The surface of TonB that this nanobody covers is a stretch of beta strands, together with the N-terminal segment and a nearby loop. The target is the energy transducer TonB from Burkholderiales, possibly just one domain of it. All the structures and binding changes here come from a computer model's assessment of predicted interfaces, not from measurements.

Target sequence: MTEGQVQYVRQPTPAFPSISRRLGESGKVVVGIYFSADGFAKRVVLQQSSGFDRLDKAALDAAITAQVTPIRRPGANAETMYLLAAPFNFVLN

Starting nanobody: QVQLVESGGGVVQPGRSLRLSCAASGSTSRIVEMGWYRQAPGKQRELVASIMISSGVANYADSVKGRFTISRDNSKNTMYLQMNSLKPEDTAVYYCYADVPIGVLGPLIIVDRYWGQGTQVTVSS

The two are predicted to dock like this:
């Protein structure tokens, strides 16, 4: 089966909030991105919080902009969604 | 195969509360997410709240944040929506849903969604 390869057309890249950097906030956010078959993100959900609302929001705002290559799957219907668990690491230097 | 039964809807005055329940049965161990959508007459179905089963993390529409709370009783496979400070614009049919993985495609999890039959909430002065 050659259908298993999915690539970002638009990879989400969150901006590190300046207030968070100043306050020393860091951590990992996991966002669930629901794609339709056309490859566009239709809904994003927080799956794992960093513990900081600003970081979580930054990840969610970036995640909704995600786009992947179109998904061709025989028998798919309008109810079928494609879920990616996308990690976003906010690392301080 | 997941069956969902909503309950708790009704007619209430603005400012009052209701608690909706969604009881899941069948092959419930594989559910990864549950939540609520609502649909007012002439409008599209919109997400109200969701809860991730493994982590317990909840997500809310902006229009209900601070007023509604989603929760789950893991021992009973029942999800709840506590709706406080109800407004006329909350009037809708409320549908619970559950997402169940059915396969993978590279890094993606293919999910199917199961819906309840809906319960009417009417907020009128």
């Amino acid at each position: 089966m050659t259908e298993g390869q999915v690539q970002y057309v638009r990879q989400p890249t969150p901006a590190f909030p300046s207030i968070s950097r100043r306050l020393g906030e860091s951590g990992k956010v996991v966002v669930g991105i629901y794609f339709s078959a056309d490859g566009f993100a239709k809904r994003v959900v927080l799956q794992q919080s960093s513990g900081f609302d600003r970081l979580d929001k930054a990840a969610l705002d970036a995640a909704i902009t995600a786009q992947v290559t179109p998904i061709r799957r025989p028998g798919a219907n309008a109810e079928t969604m494609y879920l990616l668990a996308a990690p976003f690491n906010f690392v301080l230097n | 195969q997941v069956q969902l039964v909503e309950s708790g809807g009704g007619v209430v005055q603005p400012g009052r509360s209701l608690r909706l329940s969604c009881a899941a049965s069948g092959s419930t161990s594989r559910i990864v997410e549950m939540g609520w959508y609502r649909q007012a007459p002439g409008k599209q179905r919109e997400l109200v709240a969701s809860i991730m089963i493994s982590s317990g993390v909840a997500n809310y529409a902006d229009s209900v944040k601070g007023r509604f709370t989603i929760s789950r009783d893991n021992s009973k496979n029942t999800m709840y929506l506590q709706m406080n400070s109800l407004k006329p614009e909350d009037t809708a049919v409320y549908y619970c849903y559950a997402d169940v993985p059915i396969g993978v495609l590279g890094p993606l999890i293919i999910v199917d969604r199961y819906w309840g039959q809906g319960t009417q909430v009417t907020v009128s002065s």

Numbering is sequential along each chain, with no antibody scheme. At the start, the binder's CDR2 lies over target V45 to Q47, while CDR3 pairs backbone to backbone with target M81 and L83. Each trial alters the working design, meaning the best so far. Changed residues are always the binder's.

Judged against the working design, T28V confers no real change in predicted binding. Neither threonine nor valine at this CDR1 position keeps a contact with the target, so replacing a hydroxyl with a methyl probably matters little. Binder V111 picks up packing on target Y34, but the change is not kept.

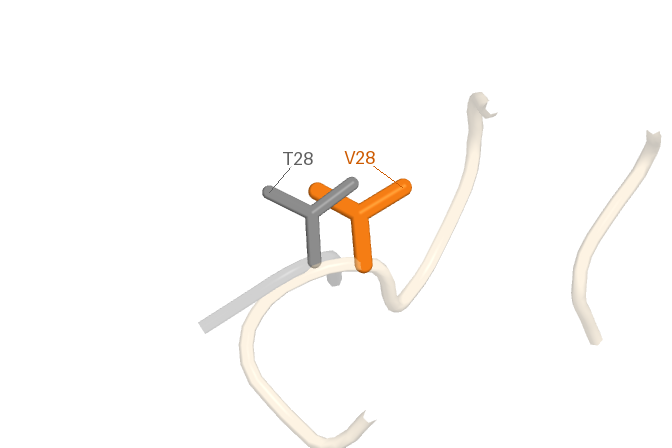
T28V, with no target residue near enough to draw; in the close-ups, old side chains are gray, new ones orange and target residues blue. Throughout, dashed lines are the polar contacts of just the one model drawn; the text follows the consensus of the predictions, so the two can differ.

For L105P with P107V, the affinity prediction is a steep decline from the working design. In CDR3, L105 rests on target E3, V6 and I71, and P107 on target L84. The variant cannot be placed on the target with confidence. Moving a proline may reshape the loop, though neither change can be blamed individually.

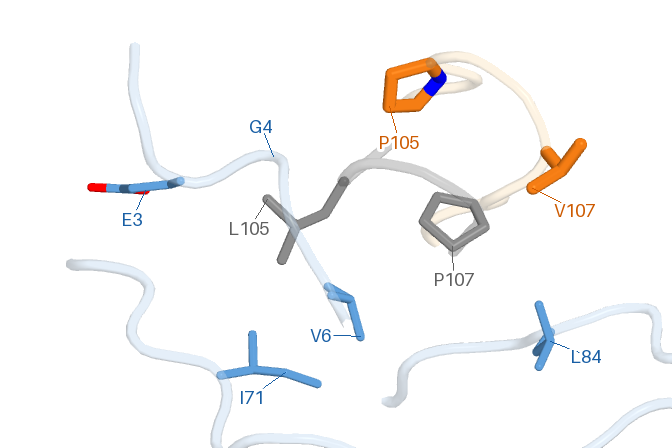
L105P and P107V laid onto the earlier pose, with target E3, G4, V6, I71 and L84.

Against the working design, I109L likely wins on binding. Both residues make the CDR3 backbone hydrogen bond to target L83, but leucine also packs against that residue. Branching one carbon farther out seems to give it a better reach. L109 is carried forward.

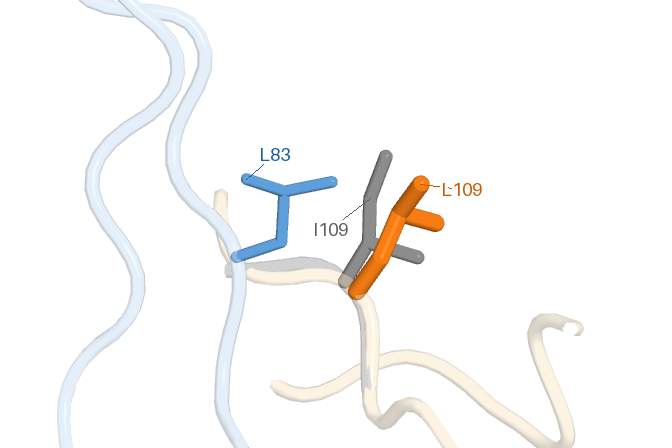
I109L beside target L83.

V111P probably leaves the binder holding the target less tightly, by the model's estimate. In CDR3, valine hydrogen-bonds to the backbone of target M81 and packs on L83. Proline only grazes those residues and Y34, and it lacks the amide hydrogen useful for strand pairing. The salt bridge from binder D99 to target R43 also disappears.

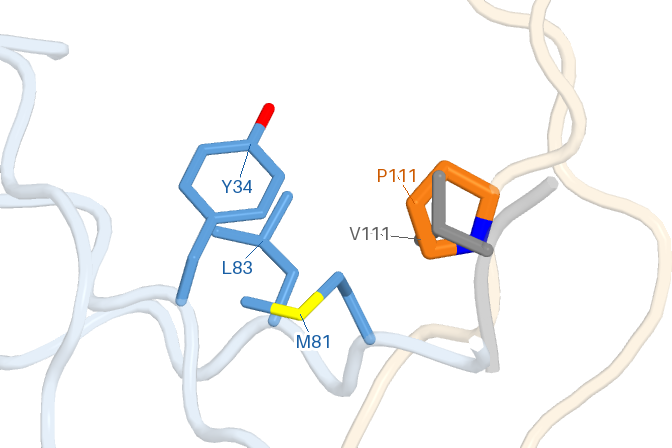
V111P with target Y34, M81 and L83.

L108N is worth a look, because it sharply impairs predicted binding. This CDR3 leucine sits against target V6, Y82 and L84, and with asparagine no reliable pose emerges. A polar amide is presumably a poor occupant for such a greasy patch.

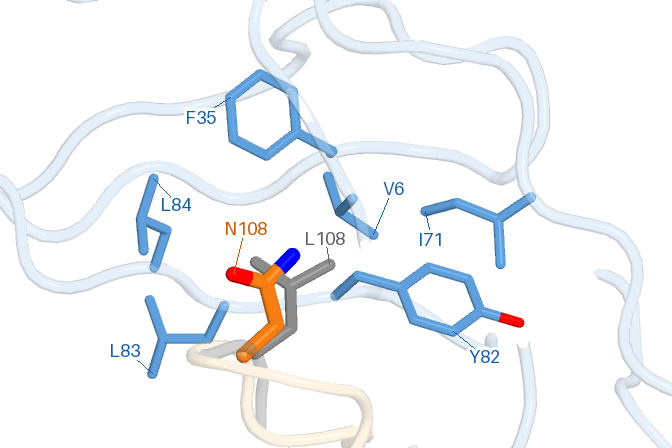
L108N among target V6, F35, I71, Y82, L83 and L84.

Compared with the working design, L109E confers diminished binding in the model. Glutamate preserves the backbone bond to target L83 but gives up the side-chain packing. Together with I109L, this suggests that the position rewards a nonpolar fit on top of strand pairing.

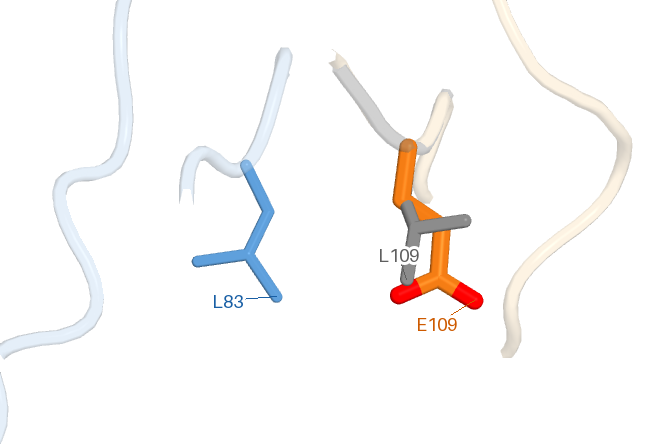
L109E beside target L83.

The affinity forecast for I110F is a large drop. Phenylalanine lies against target R73 and Y82, just as this CDR3 isoleucine does, while neighbouring V111 loses its packing on target L83. The ring may be nudging the strand out of place, although the contacts hardly explain so big a loss.

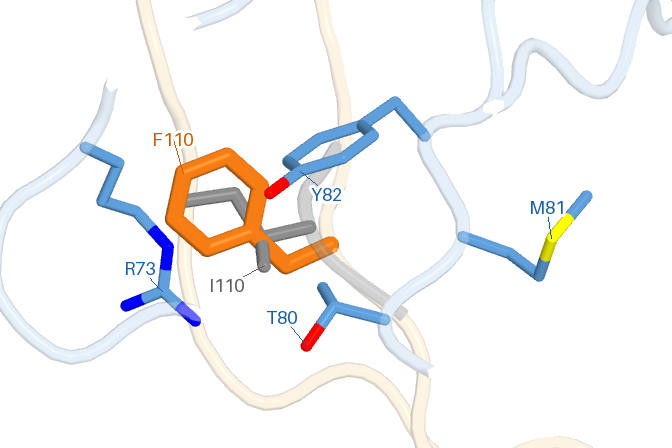
I110F with target R73, T80, M81 and Y82.

S50V is expected to beat the working design on binding. Serine at this CDR2 position only brushes target V45, whereas valine packs against it, a natural pairing of two nonpolar side chains. Binder E33 also gains packing on target Y34. V50 joins L109 in the working design.

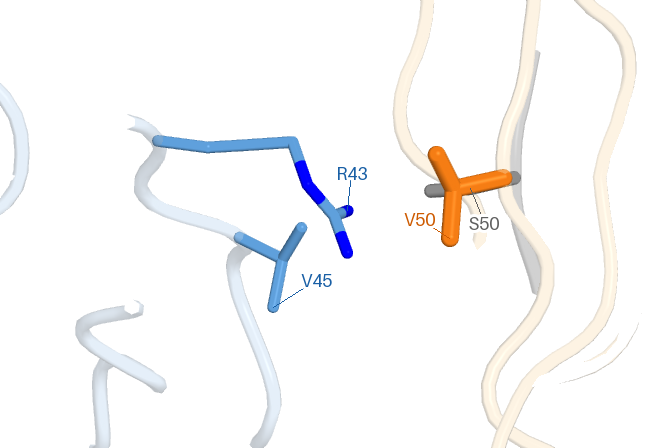
S50V with target R43 and V45.

N59G probably leaves the binder gripping far less tightly, according to the prediction. The CDR2 asparagine lies on target V45 and L46 and hydrogen-bonds to the L46 backbone. Glycine has no side chain and retains none of this, which plausibly removes an anchor on that strand.

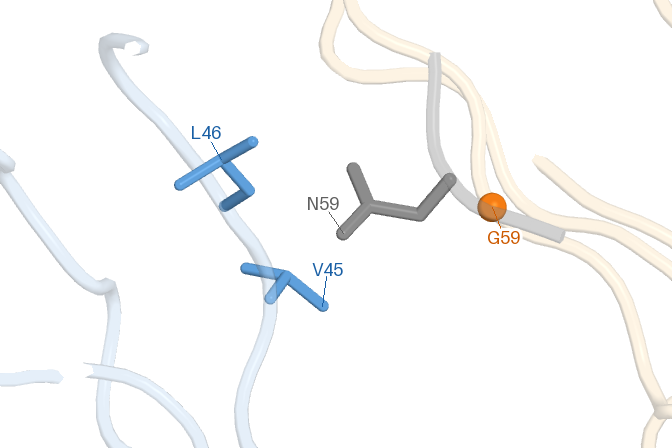
N59G with target V45 and L46.

I102P deserves a look, because it greatly weakens modelled binding. This CDR3 isoleucine only skims target R73, and proline makes no lasting contact. Farther along, binder P107 comes off target L84 while L108 gains I71. With so little direct contact at stake, I suspect that proline distorts the loop.

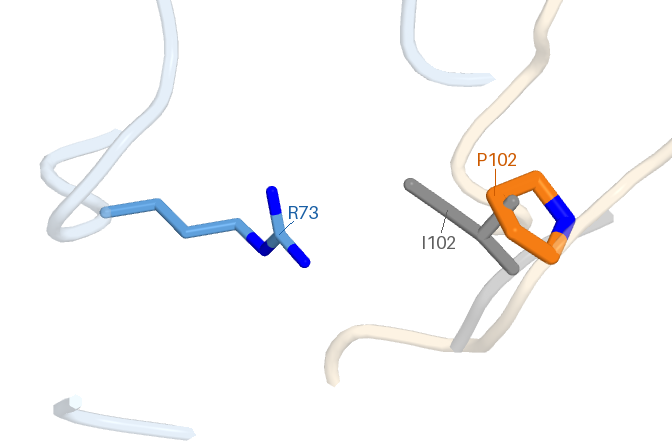
I102P near target R73.

Judged against the working design, Y97F confers weaker predicted binding. This tyrosine at the base of CDR3 hydrogen-bonds to target R43, and phenylalanine, lacking the hydroxyl, loses touch with the target. That bond seems to count for more than the packing binder L105 gains on target E3.

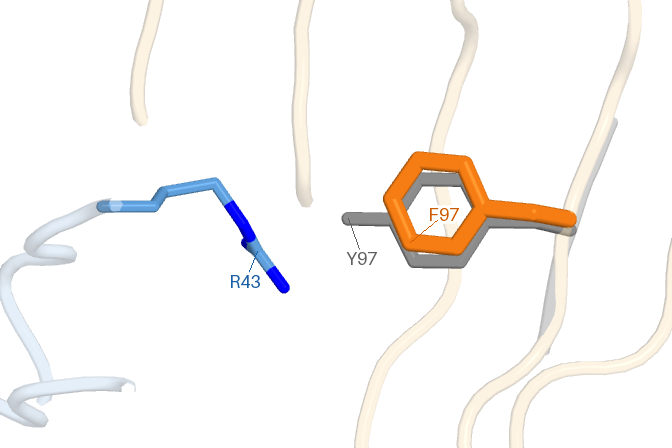
Y97F near target R43.

For I110Y, computed affinity falls far below that of the working design. Tyrosine still meets target R73 and Y82, and binder L105 and L108 gain contacts with target G4 and I71, respectively. As with phenylalanine, though, V111 comes off target L83. Both results suggest that an aromatic ring fits poorly here.

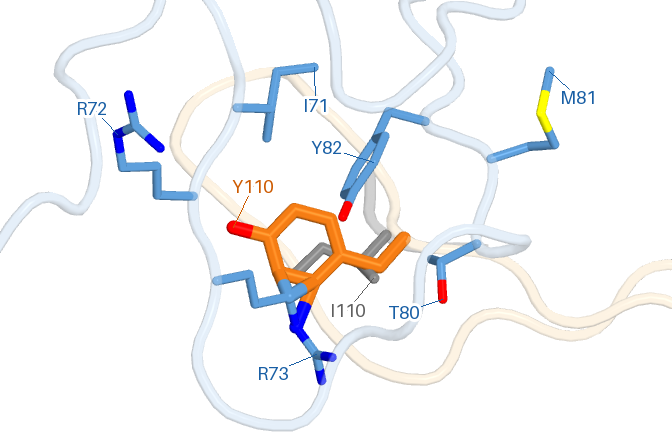
I110Y with target I71, R72, R73, T80, M81 and Y82.

Against the working design, L108H likely loses on binding by a wide margin. Histidine keeps the leucine's partners, target V6, Y82 and L84, and adds L83, so lost contacts are not the explanation. As with asparagine, the probable cost is putting polar atoms into a hydrophobic patch.

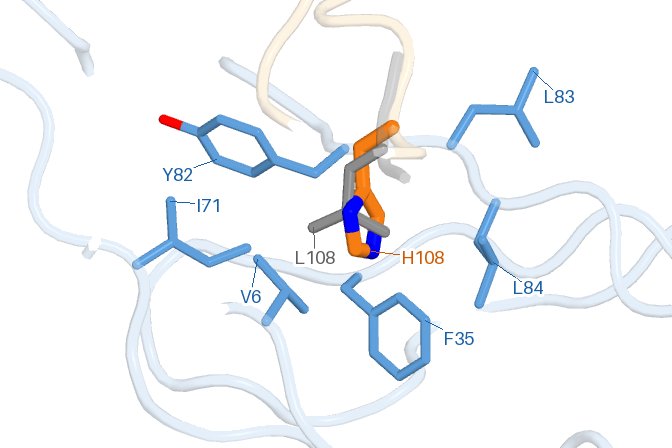
L108H among target V6, F35, I71, Y82, L83 and L84.

Together, Y97N and I110T are predicted to leave the binder attached much less tightly. Asparagine drops the hydrogen bond to target R43, while threonine stays on target R73 and Y82 with less nonpolar surface than isoleucine. Binder P107 also loses target L84 as L108 gains I71. Either change could contribute, and this trial cannot separate them.

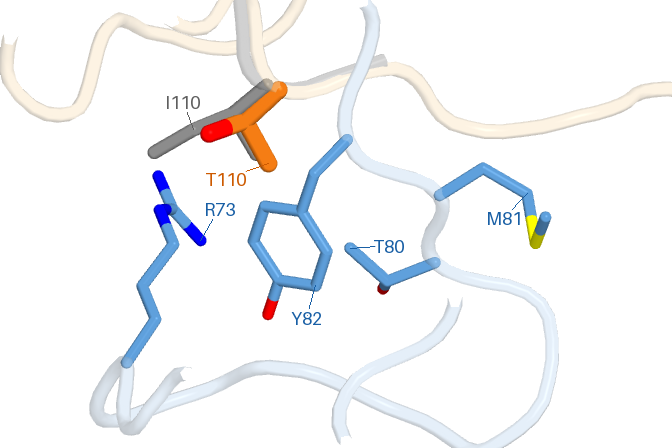
I110T with target R73, T80, M81 and Y82.

V50S with G106P is worth a look, because the pair impairs computed binding. Serine returns position 50 to a glancing contact with target V45. In CDR3, G106 lightly touches target T2 and Q5, and proline holds neither. Undoing the earlier gain from valine could account for the decline, so the proline's own effect is unclear.

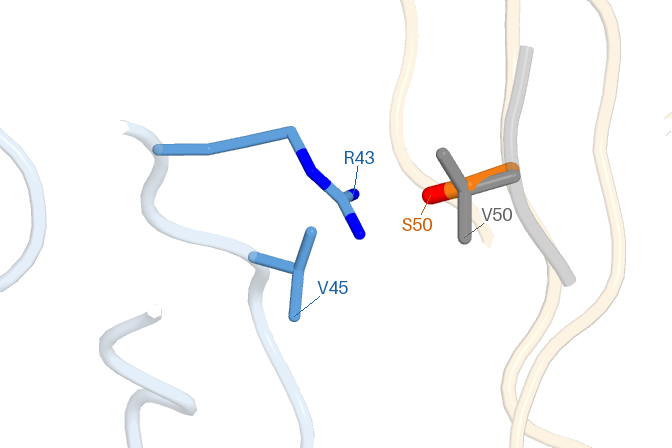
V50S with target R43 and V45.

Compared with the working design, E33A plus L105H confers improved binding in the model. In CDR1, glutamate has a salt bridge to target R43 and both packs on and hydrogen-bonds to Y34, which alanine scarcely reaches. In CDR3, position 105 goes from target Q5, V6 and Y82 to Q5 and I71. Binder P107, L108 and V111 gain packing on target V6, I71 and M81, respectively, though V111 leaves L83. Target R43 also loses its salt bridge with binder D99, but no longer has the like charge of binder R113 close by.

Better seating of CDR3 and less repulsion may outweigh the lost bonds, but neither change can take the credit alone. Both are carried forward.

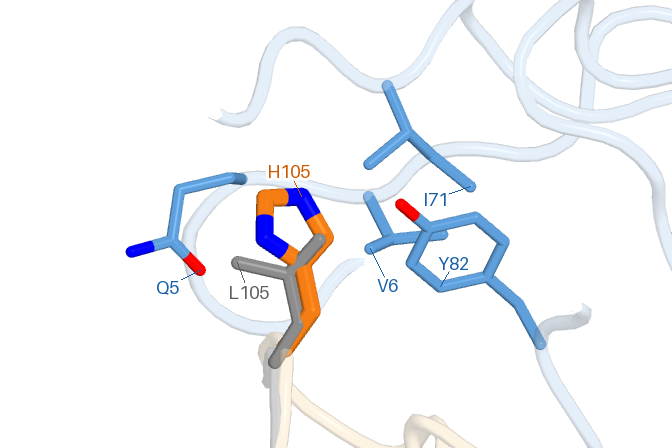
L105H with target Q5, V6, I71 and Y82.

The affinity prediction for S55F shows no real departure from the working design. This CDR2 serine hydrogen-bonds to the backbone of target Q47, whereas phenylalanine leans on Q48, and binder H105 loses its contact with target Q5. The exchange appears roughly even, so serine stays.

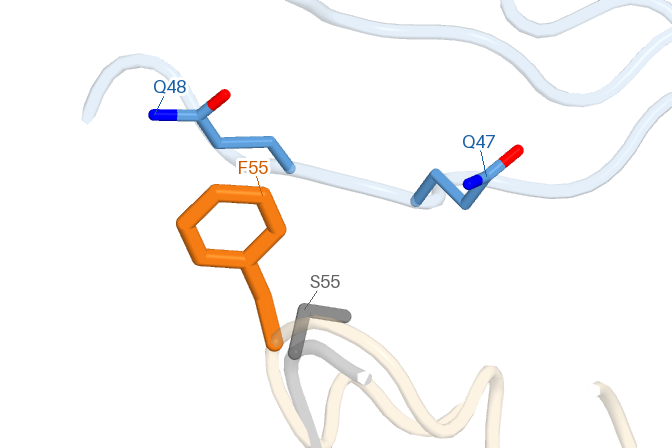
S55F with target Q47 and Q48.

Against the working design, D112N likely ties on binding. Neither side chain at this CDR3 position has a stable target contact, which may be why removing the charge makes so little difference. The aspartate stays.

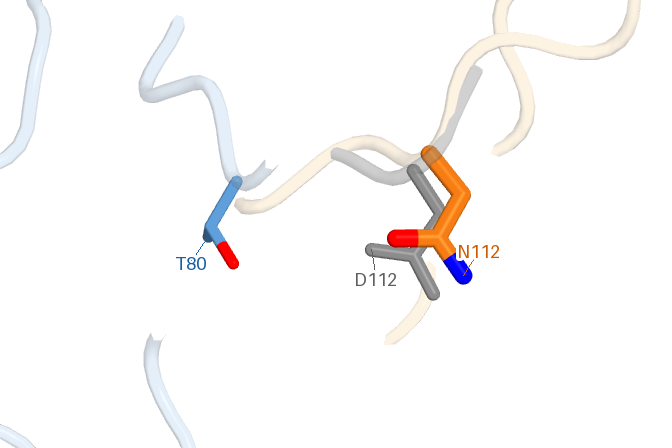
D112N near target T80.

The best design overall combines E33A, S50V, L105H and I109L. It is predicted to bind far better than the starting nanobody, and its interface is modelled with confidence.

Final nanobody: QVQLVESGGGVVQPGRSLRLSCAASGSTSRIVAMGWYRQAPGKQRELVAVIMISSGVANYADSVKGRFTISRDNSKNTMYLQMNSLKPEDTAVYYCYADVPIGVHGPLLIVDRYWGQGTQVTVSS

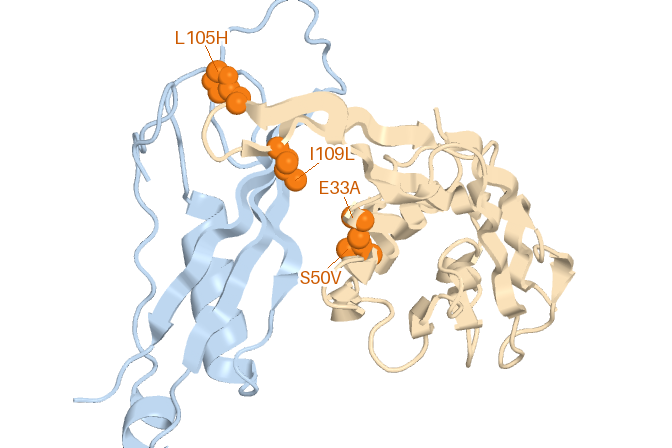
The final complex, with the target pale blue, the binder pale orange and side chains that differ from the start as orange spheres.

For this target, the predictions favor a CDR3 that pairs with the backbone of target M81 and L83, using leucine at binder 109 and valine at 111. On either side of 109, they favor aliphatic side chains: L108 in the hydrophobic patch around target V6, Y82 and L84, and I110 against R73 and Y82. In CDR2, they favor valine at 50 against target V45 and asparagine at 59 for packing and a backbone bond at L46. Tyrosine is preferred to phenylalanine at 97. Alanine at 33 and histidine at 105 are supported as a pair, which suggests that salt bridges to target R43 are dispensable.

Binder positions 28, 55 and 112 tolerate the substitutions tried. The predictions argue against polar residues at 108, glutamate at 109, aromatic rings at 110, glycine at 59, and new prolines in CDR3, most clearly at 102 and 111.